Designing a minibinder for NADH-quinone oxidoreductase subunit C

How can a small helical protein complement a surface where aromatic rings, leucines and prolines lie among charged side chains and exposed backbone? Nonpolar groups benefit from leaving water, whereas polar groups need new partners when they are buried. This site on NADH-quinone oxidoreductase subunit C, formed from loops and helices, poses that problem for an 81-residue minibinder. All structures and all shifts in binding described here come from computation, not from experiment.

Target sequence: MTSVEIYEHLRERMPDAVVGYEANSAQPAILIDAEEVFELALLLRDSEKLSFDRLLVISGVDWEGYDEKGKGKHRKIAQYGEDGKPNDPGPEGTGDLGLYWYLHSMKYRHSIALKARIARGRASAPSLATIWPTAAWAEREIFDFYGIEFSGHPDLRRMFLPEDWEGYPLRKDYPMPARYHDVPLEGLPLAVRENQQSQEEGA

Starting binder sequence: SLEERRKMLQVLQIVMAYFLKKGKLIPQGSSEEYEHMSTDMLRVFEEAYQTALDRGDIKDPEEIRKTKENLRIVKEVLRRR

The two are predicted to dock like this:
């Protein structure tokens, strides 16, 4: 099945879970209500026509600073409306977080992307770890950096950052701390290796 | 994005500096943890470890050895992807 055919099928079977469809030629995505993702995942895995037996990736995103056209670093990210289109953004620093799931069926060699908006203030979604065990690791990574809690996760804790680290660094409204304990941030390398020369020349 | 990767590198580097100052290796993944780590995070760890080794930021020979071993594992996992 194509991505649009899968979208139409899911919309018929679970109309309350499916919010819309993004016809991006590079990455088509089915827009969903995150609170319904567990039941939707069961359908995607267990339906004979769908047979999504592999979760390839879960990604977090912070939509702060994007307009409804996806432009502008500092524009707020609009929440999606009931029609699946972005609304006007709220005040500065009020954009939603997001989740992206990429799924594959070995049986049918078809793939889909699911995408959901997550309220920044109460960032949560159902865990998919009981459906695809590899989700447990990806969900810990997203929790660590974005602060999205995954309800029903078997062992939700920070994966990379120390337990006493304050906040979630991939949130766009996160101020980088001046120090961590007695180690100042200033004076550390700021560039990835591939970009190191351009960053050092700019400083 | 490049901006997100830069932020993650900064965070990892300050954490590394803290643990090295305390005489501890930074959080060391098992092979299983690296296998399940996102490709973006593996690249961040690769760059952080390589940068620390290249700059001579790690002085303790045992910490150098551990960092080199972690870097080798990260590179191997990335190569298989």
């Amino acid at each position: 099945m194509t991505s649009v055919e899968i979208y139409e099928h899911l919309r018929e079977r679970m109309p309350d879970a499916v919010v819309g469809y993004e016809a991006n030629s590079a990455q088509p995505a089915i827009l969903i209500d995150a609170e319904e993702v567990f039941e939707l995942a069961l359908l995607l895995r267990d339906s004979e026509k769908l047979s999504f037996d592999r979760l390839l990736v879960i990604s977090g995103v912070d939509w702060e600073g994007y307009d409804e056209k996806g432009k502008g670093k500092h524009r707020k990210i609009a929440q999606y409306g009931e029609d699946g289109k972005p609304n006007d953004p709220g005040p500065e620093g009020t954009g939603d977080l997001g989740l992206y799931w990429y799924l594959h069926s070995m049986k049918y060699r078809h793939s889909i992307a699911l995408k959901a908006r997550i309220a920044r203030g109460r960032a949560s979604a159902p865990s998919l770890a009981t459906i695809w065990p590899t989700a447990a690791w990806a969900e810990r990574e997203i929790f660590d950096f974005y602060g999205i809690e995954f309800s029903g996760h078997p062992d939700l804790r920070r994966m990379f950052l120390p337990e006493d680290w304050e906040g979630y660094p991939l949130r766009k409204d996160y101020p980088m701390p001046a120090r961590y304990h007695d180690v100042p941030l200033e004076g550390l390398p700021l560039a990835v290796r591939e970009n190191q020369q351009s960053q050092e020349e700019g400083a | 994005s490049l901006e997100e990767r830069r932020k993650m590198l900064q965070v990892l580097q300050i954490v590394m500096a803290y643990f090295l100052k305390k005489g501890k290796l930074i959080p060391q993944g098992s092979s299983e943890e690296y296998e399940h780590m996102s490709t973006d995070m593996l690249r961040v760890f690769e760059e952080a470890y390589q940068t620390a080794l290249d700059r001579g930021d790690i002085k303790d020979p045992e910490e150098i050895r551990k960092t080199k071993e972690n870097l080798r594992i990260v590179k191997e996992v990335l190569r298989r992807r």

Each mutant is made from the current lead, initially the starting binder, and compared with it. Substitutions are always in the binder, and target residues are identified as such.

1. R5 in helix 1 has no lasting contact with the target, while M41 in helix 3 rests against target E141, F145 and F160. What does R5K + M41Q do? The calculation disfavors it and finds no reliable placement for the mutant. A polar amide probably suits the two phenylalanines less well than methionine does, although the substitutions are not tested separately.

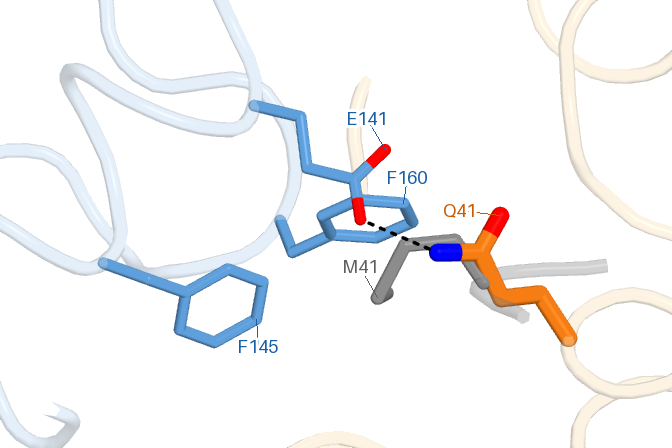
M41Q, with the old side chain in gray, the new one in orange, and target E141, F145 and F160 in blue. Dashes in these pictures mark polar contacts in a single prediction; the description keeps to bonds found in a majority of the models.

2. I14 in helix 1 nestles among target W165, R179, Y180, V183, L185 and L188, and Q50 in helix 3 has no regular target partner. How does I14Y + Q50R fare? It is predicted to diminish binding. The binder shifts, Y14 meets target M176, L185, L188 and P189, and R50 remains unengaged. Binder M8 loses target F145 and binder V11 loses target W165, suggesting that the larger ring displaces the helix.

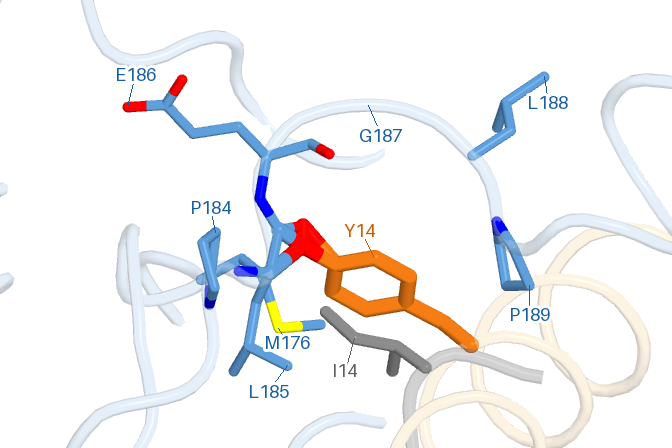
I14Y near target M176, L185, L188 and P189, with the old binder overlaid on the new pose.

3. What happens when the same isoleucine, in its largely nonpolar pocket, is replaced alone in I14W? The substitution is computed to be highly unfavorable. No trustworthy bound structure emerges, but a plausible reading is that the rigid indole, however hydrophobic, is too bulky for this space.

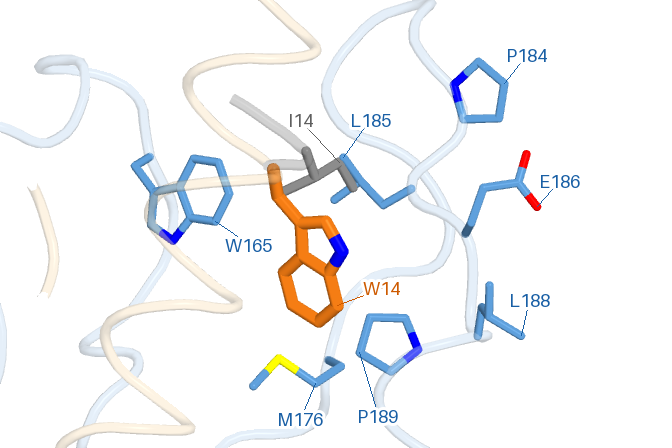
I14W among target W165, M176, L185, L188 and P189.

4. E32 in helix 2 lies against target W137. What is the effect of E32L? Predicted binding is essentially unchanged, and the current lead stays. L32 makes no persistent target contact, while binder Q10 gains target M176 and binder R55 loses target P189. The glutamate's contact with the tryptophan therefore seems dispensable.

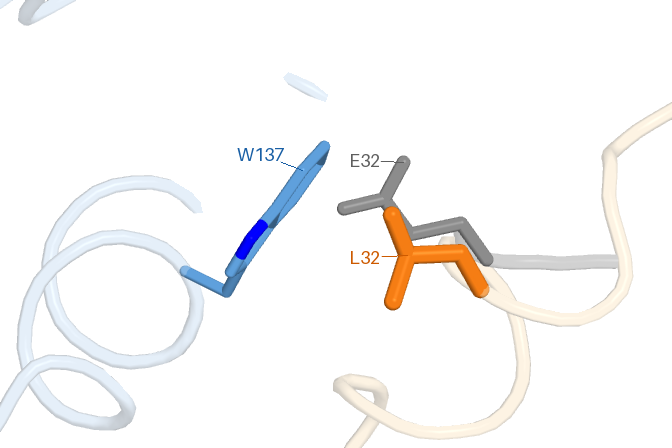
E32L beside target W137.

5. E47 in helix 3 leans on target R193 and hydrogen-bonds to its backbone. How does E47M compare? It is disfavored by the calculation, which cannot place the mutant with confidence. Methionine offers similar reach but no carboxylate, so the likely cost is the hydrogen bond, along with a negative charge near the arginine.

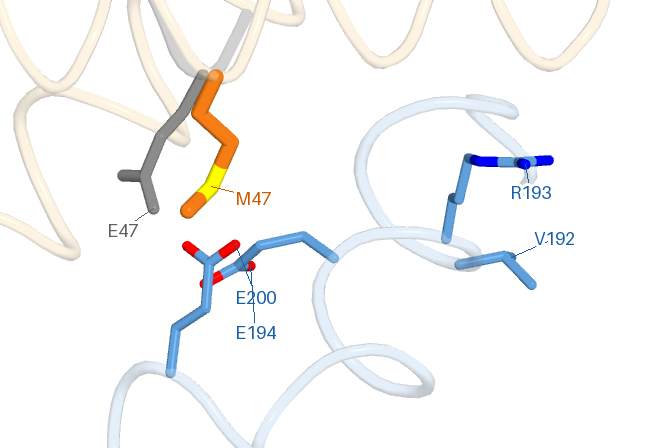
E47M with target V192, R193, E194 and E200.

6. Q13 in helix 1 touches target P189. What follows from shortening it by one methylene in Q13N? The result is computed to be unfavorable. N13 contacts target L188 and L190 and hydrogen-bonds to the latter's backbone, while binder M41 loses target E141. These contacts do not readily explain the outcome, and they show that a new hydrogen bond need not improve a design.

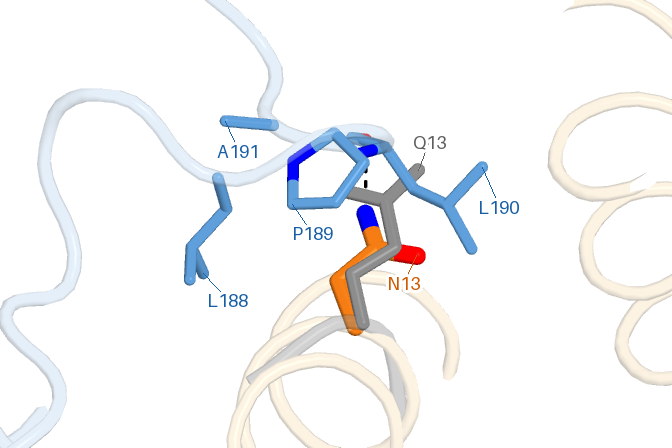
Q13N beside target L188, P189, L190 and A191.

7. Neither Q28, in a loop, nor D54, in helix 3, consistently touches the target. What does Q28F + D54Q do? The pair is predicted to boost binding, and this mutant becomes the current lead. Neither new side chain holds a steady contact in this model, although binder K7 gains one with target L170. The cause is unclear, and neither substitution can be credited alone.

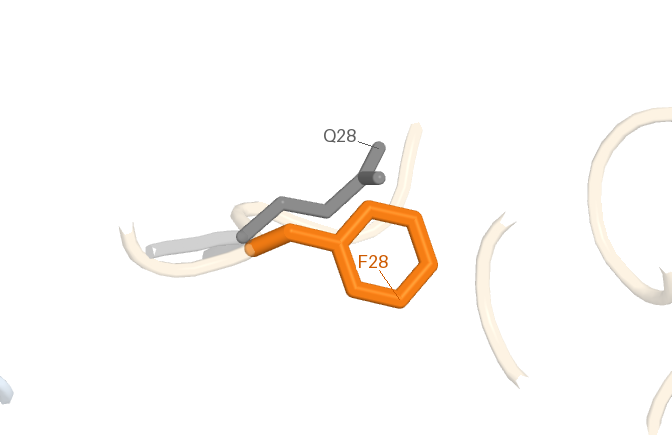
Q28F, with no target residue near enough to be drawn.

8. In the current lead, L9 in helix 1 only grazes target L190. How does the isomeric swap L9I fare? The calculation disfavors it. I9 has no stable target contact, and the binder shifts, losing the hydrogen bond from its E4 to target Y146 and the contact of its Q10 with target L190, despite gains elsewhere. Branching closer to the backbone may alter how the helix sits.

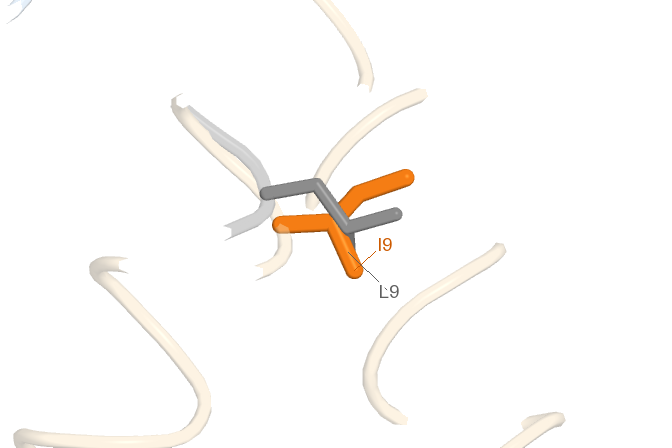
L9I, with the old binder overlaid on the new pose and no target residue close enough to show.

9. In helix 1, K7 lies along target L170 and M176, and M8 fits against target F145 and L170. What comes of K7R + M8G? It is predicted to diminish binding sharply, and no dependable complex is obtained. Arginine keeps the charge, but glycine removes a nonpolar side chain and tends to destabilize helices. M8G is thus the likelier cause, though K7R may contribute.

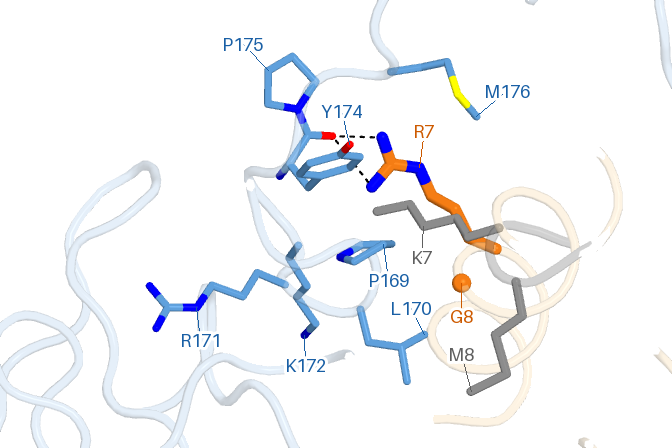
K7R + M8G near target P169, L170, R171 and M176.

10. With K7 against target L170 and M176, and E32 against target W137, what is the effect of K7H + E32D? The combination is strongly disfavored by the calculation, leaving the binding geometry uncertain. Since position 32 tolerates leucine, suspicion falls on histidine, which lacks lysine's long flexible chain and is usually neutral. An effect of the aspartate cannot be excluded.

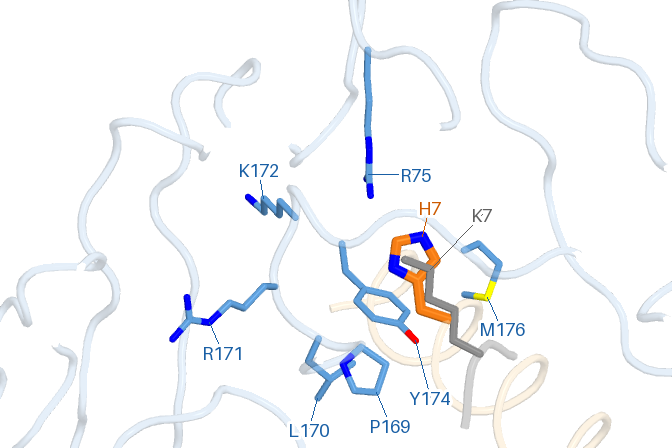
K7H near target P169, L170, Y174 and M176.

11. Y18 in helix 1 sits against target Y180, H181 and V183. How does Y18M fare? It is computed to be very unfavorable, and the mutant has no well-defined position on the target. A flexible methionine probably cannot replace the broad, flat face that tyrosine presents to this loop.

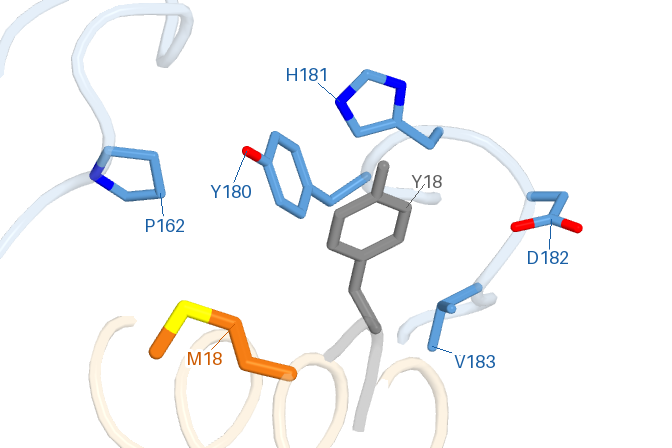
Y18M overlaid on the earlier design's pose, with target P162, Y180, H181, D182 and V183.

12. Q13 still touches target P189. What happens when its amide becomes a carboxylate in Q13E? The calculation strongly favors this mutant, which becomes the current lead. E13 contacts target P189 and L190 and hydrogen-bonds to the L190 backbone, while binder Q10 gains target M176. Asparagine also bonds to that backbone, so the bond alone is an insufficient explanation. Glutamate may combine a charged acceptor with enough length to reach without strain.

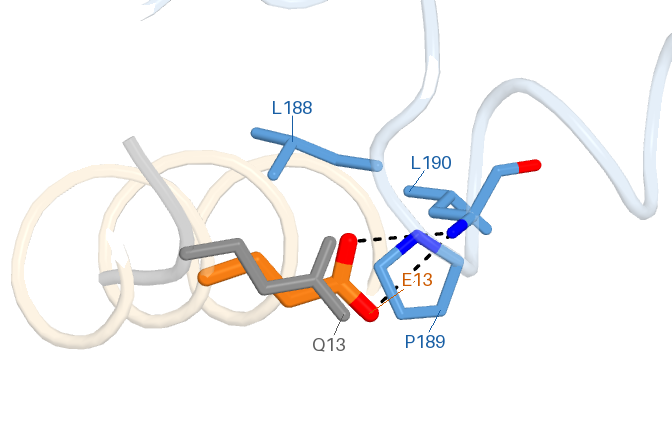
Q13E beside target L188, P189 and L190.

13. M8 in helix 1 contacts target F145 and L170. What does the similarly sized replacement M8Q do? It is predicted to diminish binding greatly, with no credible bound arrangement. Covering these nonpolar residues with an amide would strip water from it without supplying hydrogen-bond partners. Both this mutant and the one containing M8G fit a need for hydrophobic bulk here.

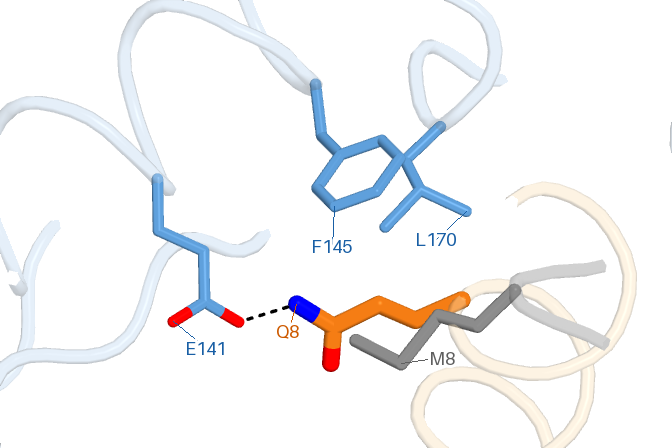
M8Q with target E141, F145 and L170.

14. I14 now contacts target W165, Y180, L185 and L188, while A17, a helical turn away, just brushes target V183 and L188. How does I14A + A17E compare? It is heavily disfavored by the calculation. A14 retains only target L185, E17 meets target V183, and the binder shifts, breaking the salt bridge between its R6 and target E194. An underfilled pocket is a likely cause, though the added charge may also matter.

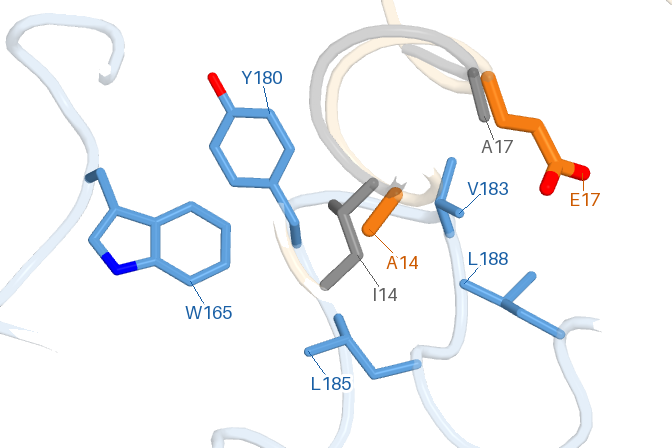
I14A + A17E among target W165, Y180, V183, L185 and L188.

15. E13 touches target P189 and L190 and bonds to the latter's backbone, whereas P61 in helix 4 has no sustained target contact. What comes of E13Q + P61E? The pair is computed to be highly unfavorable. Q13 keeps target P189 and hydrogen-bonds to its backbone instead, and E61 finds no steady partner. This supports a preference for glutamate at position 13, although replacing the proline could contribute.

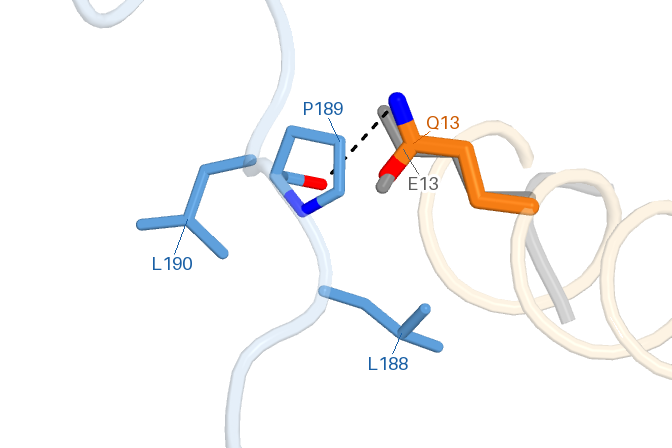
E13Q beside target L188, P189 and L190.

16. M8 rests on target F145 and L170, and the binder's loop residue L25 makes no regular target contact. What does M8Q + L25M do? The calculation strongly disfavors it and yields no reliable complex. M8Q alone behaves similarly, so the polar side chain probably accounts for the result, with no sign of rescue by L25M.

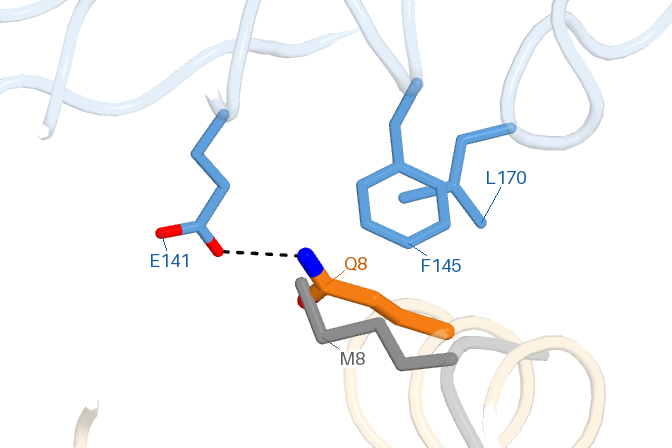
M8Q near target E141, F145 and L170.

17. I14 sits among target W165, Y180, L185 and L188, and D57, in a binder loop, skims target P189. How does I14A + D57K fare? It is predicted to diminish binding substantially. A14 again reaches only target L185, while K57 remains at the fringe of target P189. Similar outcomes with different accompanying substitutions point to alanine being too small, although I14A is never tested alone.

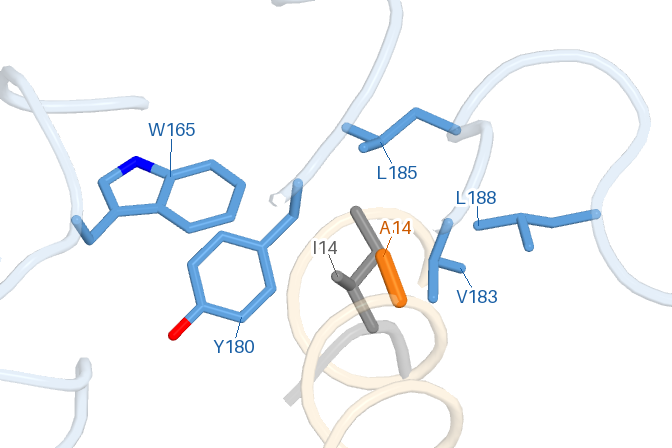
I14A among target W165, Y180, V183, L185 and L188.

The best design overall is mutant 12, which carries Q13E + Q28F + D54Q and is strongly favored by the calculation over the starting binder. Its interface is modelled with confidence.

Final binder sequence: SLEERRKMLQVLEIVMAYFLKKGKLIPFGSSEEYEHMSTDMLRVFEEAYQTALQRGDIKDPEEIRKTKENLRIVKEVLRRR

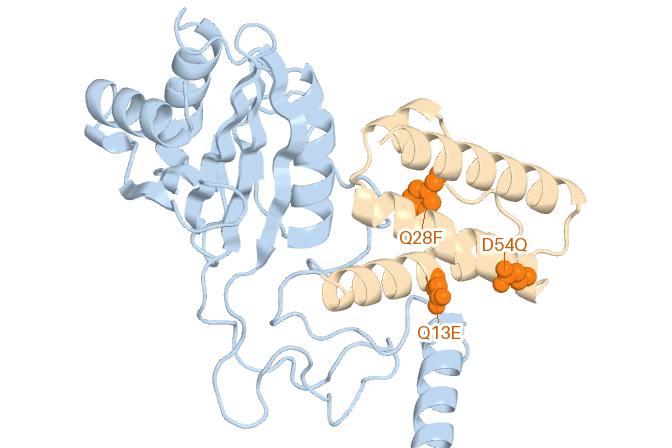
The whole final complex, with the target in pale blue, the binder in pale orange, and the side chains of Q13E + Q28F + D54Q as orange spheres.

What, then, does this target want from a binder? The predictions favor an interface carried mainly by helix 1, with nonpolar side chains matched to their surroundings. These are methionine at position 8 against target F145 and L170, medium-sized isoleucine at 14 among target W165, Y180, L185 and L188, and an aromatic tyrosine at 18 against target Y180, H181 and V183. Binder M41 extends this packing over target F145 and F160. Binder F28 also reaches target F160 in the final model, but its contribution is not separated from that of binder Q54.

Around that core, the predictions favor well-placed carboxylates: glutamate at 13 for the backbone of target L190, and glutamate at 47 for target R193, with which it forms a salt bridge in the final model. They also support keeping leucine at 9 and, less certainly, lysine at 7, which is changed only alongside other positions. Position 32 accepts leucine without evident gain or loss.

The computed results argue against glutamine or glycine in place of the interface methionines tested with them, large rings or alanine at 14, loss of the ring at 18, and a neutral amide at 13. Even swaps that look conservative, such as leucine to isoleucine or glutamine to asparagine, can diminish predicted binding at this site.